Q: How can a nanobody grip a site where greasy side chains sit among charged ones and exposed backbone? The target is an anti-sigma factor from Microvirga aerophila, possibly just one domain of it.

Target: MLGFLLGWSVRNFDIPPLGASAQVRALKHDATSAHRLLAAGGLASAFLTAEEAQLQRWVQRRVGGSFKIPDLSEFGMRFMGGQILPYKQDNAVALLLYRDDKGGRVTVYLRAGEHGQTRLHSARLDDTLVFYWLDSRCGYVVAAAPDLERLSNIAKAVYDYFERPSDDGARL

Starting nanobody: QVQLQESGGGLVQAGGSLRLSCAASGSVFSIGVTTWYRQAPGKQREWVATMLSDGSTSYASSVEGRFTLSRDNAKNTVYLQMNSLKPEDTAVYYCNLFLDWDSYWGQGTQVTVSS

In silico complex, binder last:
Amino acid sequence: MLGFLLGWSVRNFDIPPLGASAQVRALKHDATSAHRLLAAGGLASAFLTAEEAQLQRWVQRRVGGSFKIPDLSEFGMRFMGGQILPYKQDNAVALLLYRDDKGGRVTVYLRAGEHGQTRLHSARLDDTLVFYWLDSRCGYVVAAAPDLERLSNIAKAVYDYFERPSDDGARL
Amino acid sequence: QVQLQESGGGLVQAGGSLRLSCAASGSVFSIGVTTWYRQAPGKQREWVATMLSDGSTSYASSVEGRFTLSRDNAKNTVYLQMNSLKPEDTAVYYCNLFLDWDSYWGQGTQVTVSS
Repeated sequence: MLGFLLGWSVRNFDIPPLGASAQVRALKHDATSAHRLLAAGGLASAFLTAEEAQLQRWVQRRVGGSFKIPDLSEFGMRFMGGQILPYKQDNAVALLLYRDDKGGRVTVYLRAGEHGQTRLHSARLDDTLVFYWLDSRCGYVVAAAPDLERLSNIAKAVYDYFERPSDDGARL
Repeated sequence: QVQLQESGGGLVQAGGSLRLSCAASGSVFSIGVTTWYRQAPGKQREWVATMLSDGSTSYASSVEGRFTLSRDNAKNTVYLQMNSLKPEDTAVYYCNLFLDWDSYWGQGTQVTVSS
């Protein structure tokens, strides 16, 4: 696990600055690799905290005051845990894993410290479908098995959680 | 505010080909999800094919190998090339664009395949 994550961070530092499209391409590829590792099982549970409040406070300190763990229970998705990983020298990635009663998995990948504003994008890498975007704080990827209607609804909920204007910084 | 216009439908004999076009009022197909649906009278709307914003495509099993999606971003148009047409392909074909969490629909274009 750590070797994969360290290689992932080193790979991102070794890439010359190429502009927004190269950053977006790296975002979707890195998030897809994380999803496939977590979806395959193995040692994934060893890296997930399951302590939602601690994860939320940790991320809020690094990406800003409005971050909260998205509640996806309306889609039958239960939060299974997450992990904070270093990304480049001053930044972090948050990985969040959700699962439904049938073993379907959704990952939410947040990468702080790269700024931009993109519209919604979608891609398919092998058997993984992703929706992804950047805002002024983070890059976001929502990934799962290819079910366009289901994933678009889940991704919309994640998007609304992070992009909807907040009246107190803690509410969606 | 995105407007979609389908064209290219018509009457064709079985085994023939048609190319449907979905033209947009703006440069949207590289960032949206484009889906073709079809609906025969008295039947539910059926998924046919989808193109994601990165250009990757998928097809319903009933049309795979016969239909091909493509796009021309300079012309703001997505194409559905339909080959080896069968009478069961007879339907109104609709273009849908999913863009920034909203769906936009064209008016549909009639495809009729005679035996």

A: It has to cover the nonpolar surface while giving buried polar groups a partner. Every structure and binding outcome here is computed, with none measured. Numbering runs sequentially along each chain, with no antibody scheme, and the parent sequence is the best design so far.

Q: What does asparagine in place of the binder's Ser53, in CDR2, do?

A: The candidate is predicted to bind far worse, so the parent stays. Ser53 hydrogen-bonds to both backbone and side chain of the target's Ser122. The variant has no reliable pose, but a longer amide probably cannot reproduce that close fit.

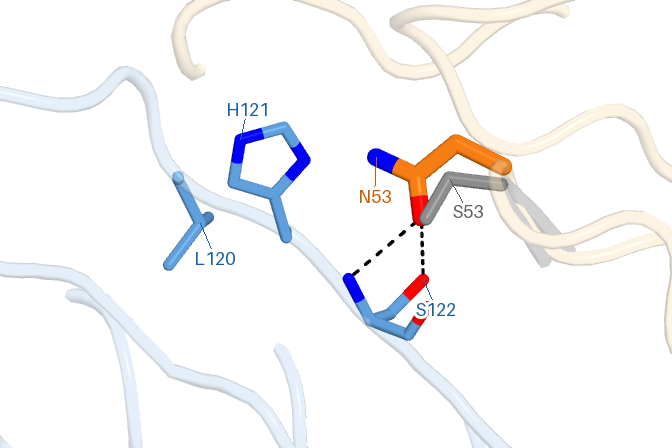
Asparagine in place of Ser53 near target Leu120, His121 and Ser122, with the old side chain gray, the new one orange and target residues blue. Here and below, any dashes link polar atoms that lie close in one sampled model; the text goes by what most predictions agree on, which may be fewer bonds.

Q: And alanine in place of Val33, glutamate in place of Ser56 and tyrosine in place of Trp101, together?

A: Predicted binding is far worse, and the set is dropped. In the parent, Val33 rests on the target's Leu148, Ser56 grazes its Arg124, and Trp101 lies against its Leu120, Ala155, Lys156 and Tyr159. Shrinking two hydrophobic side chains may leave gaps, though no single mutation can be blamed.

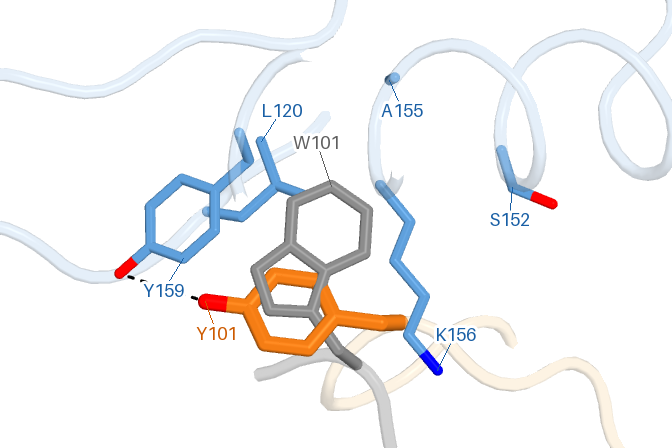
Tyrosine in place of Trp101, with target Leu120, Ala155, Lys156 and Tyr159.

Q: What about threonine in place of Phe98, in CDR3?

A: This too is predicted to bind far worse and is discarded. The phenylalanine ring leans on Ser152 in a target helix. Small, polar threonine probably cannot fill that space, and the model finds no convincing complex.

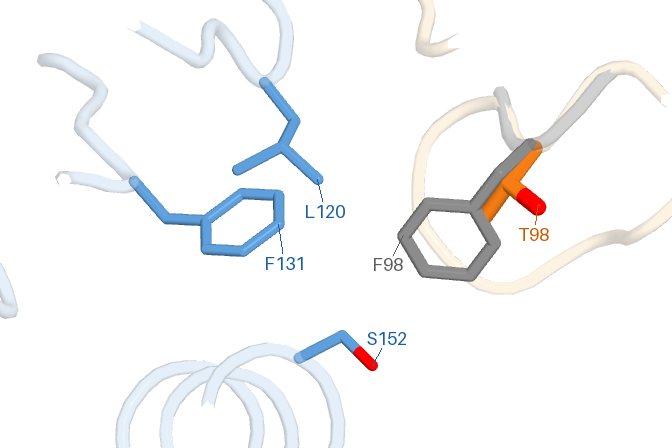
Threonine in place of Phe98, overlaid on the parent's pose, with target Leu120, Phe131 and Ser152.

Q: Suppose the binder takes threonine in place of Val33, histidine in place of Ser53 and phenylalanine in place of Asp54?

A: The prediction is much worse binding, so none is kept. Val33 meets the target's Leu148, while Ser53 and the Asp54 backbone hydrogen-bond to its Ser122. Two rings could crowd that strand, and threonine brings a hydroxyl to a greasy contact, but the effects cannot be separated.

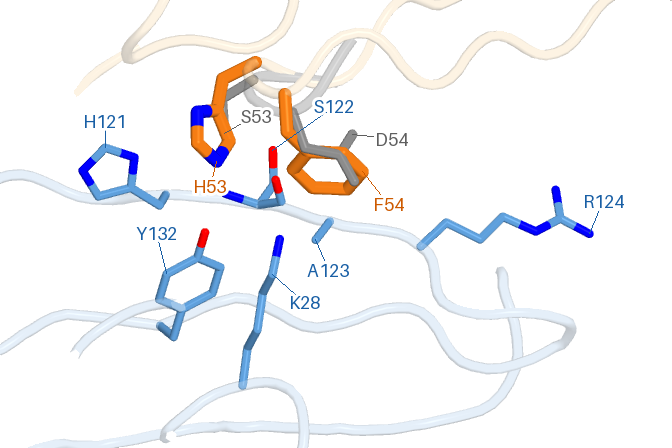
Histidine in place of Ser53 and phenylalanine in place of Asp54, overlaid on the parent's pose, with target Ser122, Ala123 and Arg124.

Q: How does glutamine in place of Ser56 fare?

A: It is predicted to bind far worse, and serine stays. Ser56 only brushes the target's Arg124, and the variant has no dependable pose, so the contacts do not explain the loss.

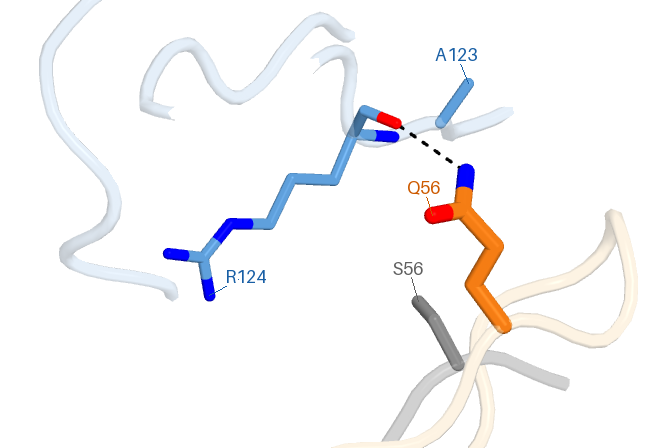
Glutamine in place of Ser56, beside target Ala123 and Arg124.

Q: Histidine in place of Thr50, in CDR2?

A: That candidate is predicted to bind better and becomes the parent sequence. Both side chains touch the target's Leu148, but the ring may cover it more fully. The binder's Ser58 also gains a hydrogen bond to target Arg124, suggesting that the loop settles differently.

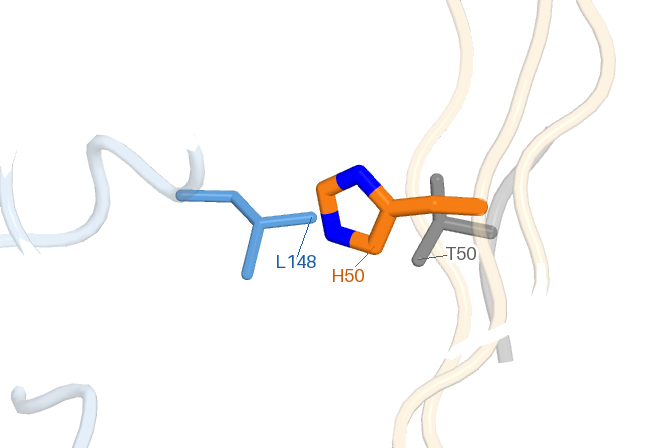
Histidine in place of Thr50, beside target Leu148.

Q: What happens with valine in place of Ile31, in CDR1?

A: Predicted binding is about the same, and isoleucine remains. In this parent it touches the target's Arg119 and His121. The shorter valine reaches only Arg119, apparently at little cost.

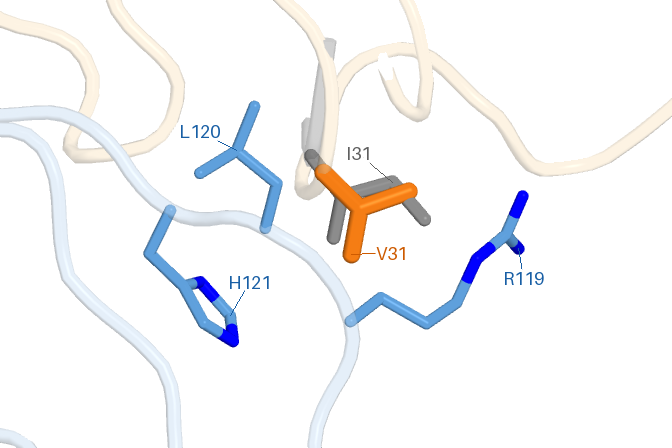
Valine in place of Ile31, with target Arg119, Leu120 and His121.

Q: And tryptophan in place of Ile31?

A: It is predicted to bind better and is carried forward. The target partners are still Arg119 and His121, so the gain plausibly comes from a broad, flat ring, which suits the faces of arginine and histidine.

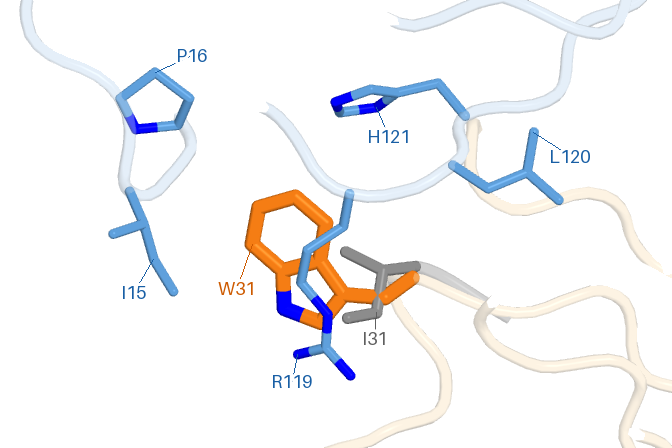
Tryptophan in place of Ile31, with target Arg119, Leu120 and His121.

Q: What of methionine in place of Asp54, leucine in place of Phe98 and threonine in place of Asp100?

A: Together they are predicted to bind far worse and are set aside. The parent's Asp54 hydrogen-bonds to the target backbone at Ser122 and Arg124, Phe98 now nestles among target Leu120, Phe131 and Ser152, and Asp100 forms a salt bridge with target Arg119. Losing either acid or the ring could be responsible.

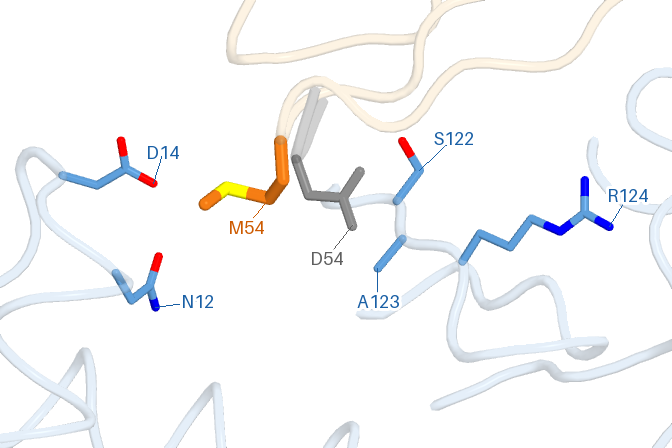
Methionine in place of Asp54, overlaid on the parent's pose, with target Ser122, Ala123 and Arg124.

Q: How about threonine in place of Ser58?

A: The prediction hardly moves, so serine is retained. Both residues carry a hydroxyl and hydrogen-bond to the target's Arg124, and the extra methyl seems to add nothing.

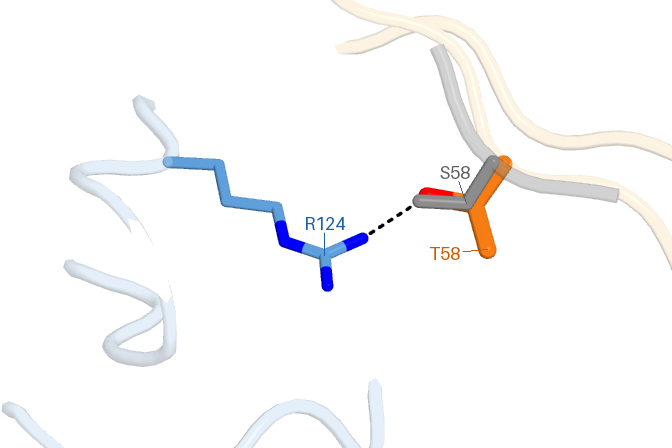
Threonine in place of Ser58, beside target Arg124.

Q: Leucine in place of Asp100, in CDR3, on its own?

A: Binding is predicted to be far worse, leaving the parent unchanged. Leucine cannot form aspartate's salt bridge with the target's Arg119, which may be why no trustworthy pose emerges.

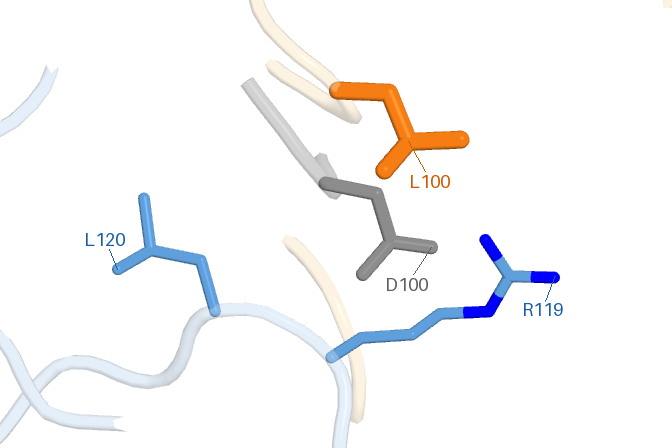
Leucine in place of Asp100, with target Arg119 and Leu120.

Q: What follows from aspartate in place of Ser30, glutamate in place of Asp54 and glutamate in place of Ser56?

A: This candidate is predicted to bind better, and all three mutations enter the parent sequence. Glu54 keeps the backbone hydrogen bond to target Ser122 and gives up the one to Arg124, but reaches the target's Lys28 for a salt bridge and its Tyr132 for a hydrogen bond. Glu56 lies along target Ala123 and Arg124, and the binder's Thr57 backbone gains a hydrogen bond to that arginine. Position 30, in CDR1, has no steady contact before or after. Longer acids seem to suit this basic patch, though this candidate cannot apportion the credit.

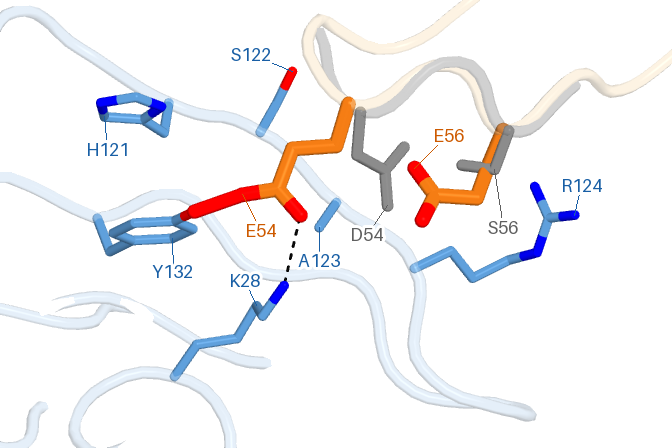
Glutamate in place of both Asp54 and Ser56, with target Lys28, Ala123, Arg124 and Tyr132.

Q: What does lysine in place of Ser103, in CDR3, bring?

A: Predicted binding is essentially unchanged, and the mutation is not adopted. Serine has no steady contact, and lysine only skims the target's Glu149, Ser152 and Asn153, while the binder's Glu54 loses its packing against target Lys28. The position looks peripheral.

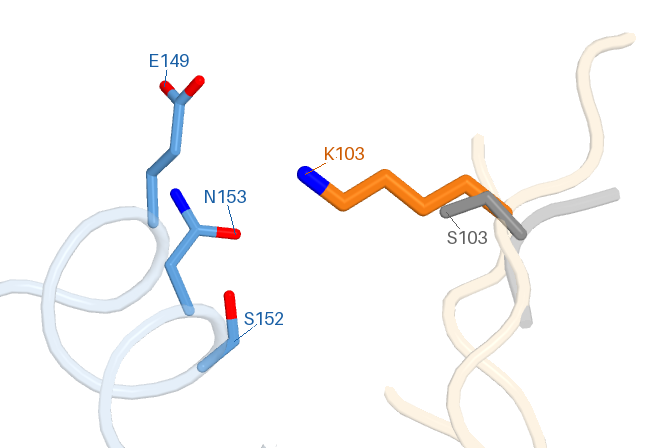
Lysine in place of Ser103, near target Glu149, Ser152 and Asn153.

Q: And serine in place of Glu56, restoring the original residue?

A: The candidate is predicted to bind worse, so glutamate stays. Serine merely grazes the target's Arg124, losing the Ala123 contact and the binder's Thr57 hydrogen bond. This isolates a contribution from Glu56. Since glutamine fares badly in an earlier parent, charge may matter beyond length, although glutamate does not rescue the candidate carrying Ala33 and Tyr101.

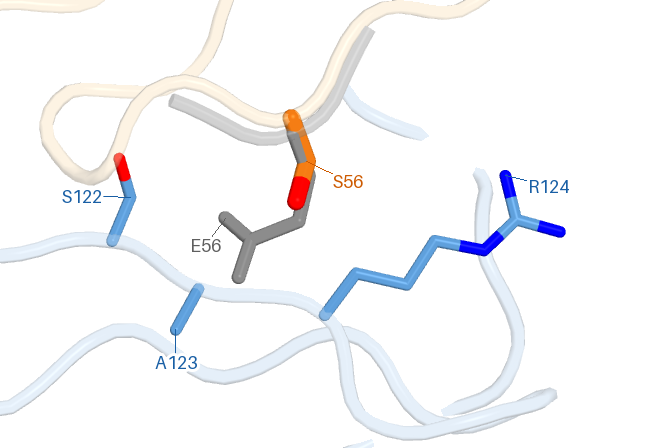
Serine in place of Glu56, with target Ser122, Ala123 and Arg124.

Q: What about glutamine in place of Leu52, in CDR2?

A: Far worse binding is predicted, and leucine is kept. It sits against the target's Ser122, Ala123, Arg124 and Leu129. The variant has no credible pose, perhaps because burying an amide there costs hydrogen bonds with water.

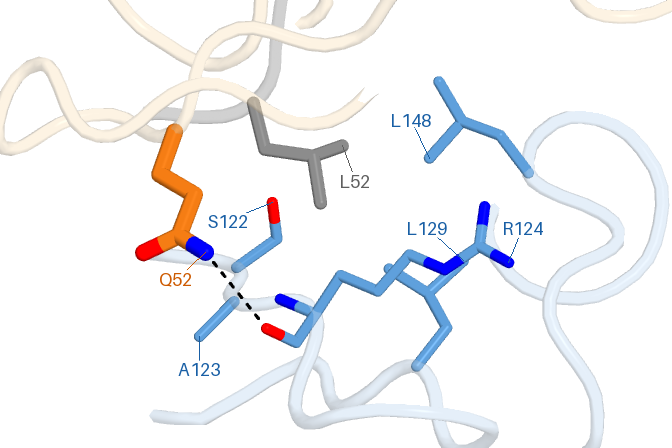
Glutamine in place of Leu52, with target Ser122, Ala123, Arg124 and Leu129.

Q: And asparagine in place of Asp100?

A: It is predicted to bind worse, so aspartate stays. The salt bridge disappears, leaving only faint contact with the target's Arg119, Leu120 and Leu172. Asparagine is similar in shape but neutral, which, alongside the leucine result, points to the charge as important.

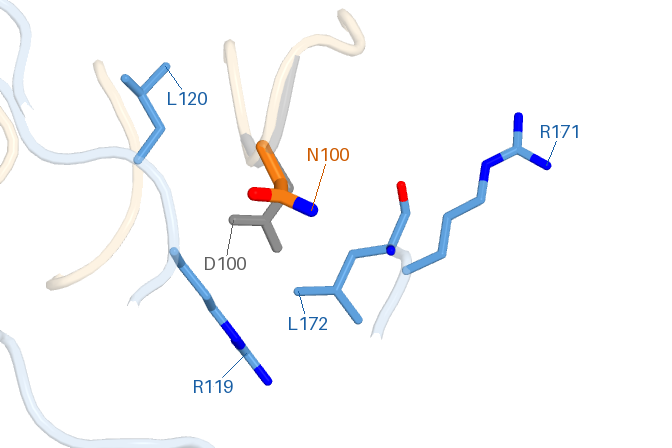
Asparagine in place of Asp100, with the parent overlaid on the new pose, near target Arg119, Leu120 and Leu172.

Q: Which design comes out best overall?

A: The one with Asp30, Trp31, His50, Glu54 and Glu56. It is predicted to bind far better than the start, with a confidently modelled interface.

Final nanobody: QVQLQESGGGLVQAGGSLRLSCAASGSVFDWGVTTWYRQAPGKQREWVAHMLSEGETSYASSVEGRFTLSRDNAKNTVYLQMNSLKPEDTAVYYCNLFLDWDSYWGQGTQVTVSS

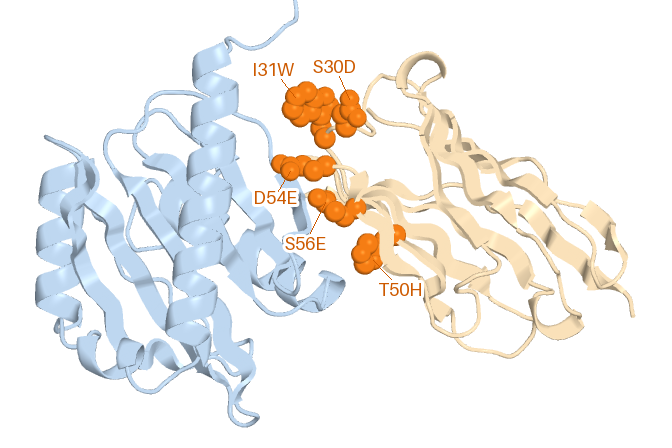
The final complex, with the target pale blue, the binder pale orange and side chains that differ from the start as orange spheres.

Q: So what does this target want from a binder?

A: The predictions favor a CDR2 fitted to the target strand from Ser122 to Arg124, with hydrophobic Leu52, small Ser53 and a hydroxyl at 58. They favor acids facing the target's basic residues: Asp100 at Arg119, Glu56 at Arg124 and, though never tested alone, Glu54 at Lys28.

Rings supply much of the packing, with binder Trp31 on target Arg119 and His121, His50 on Leu148, and Phe98 on Leu120, Phe131 and Ser152. The binder's Val33 and Trp101 also pack against the target, but are changed only in combinations. The predictions disfavor neutralizing Asp100, enlarging Ser53, a neutral amide at 56, glutamine in place of Leu52 and a small polar residue in place of Phe98.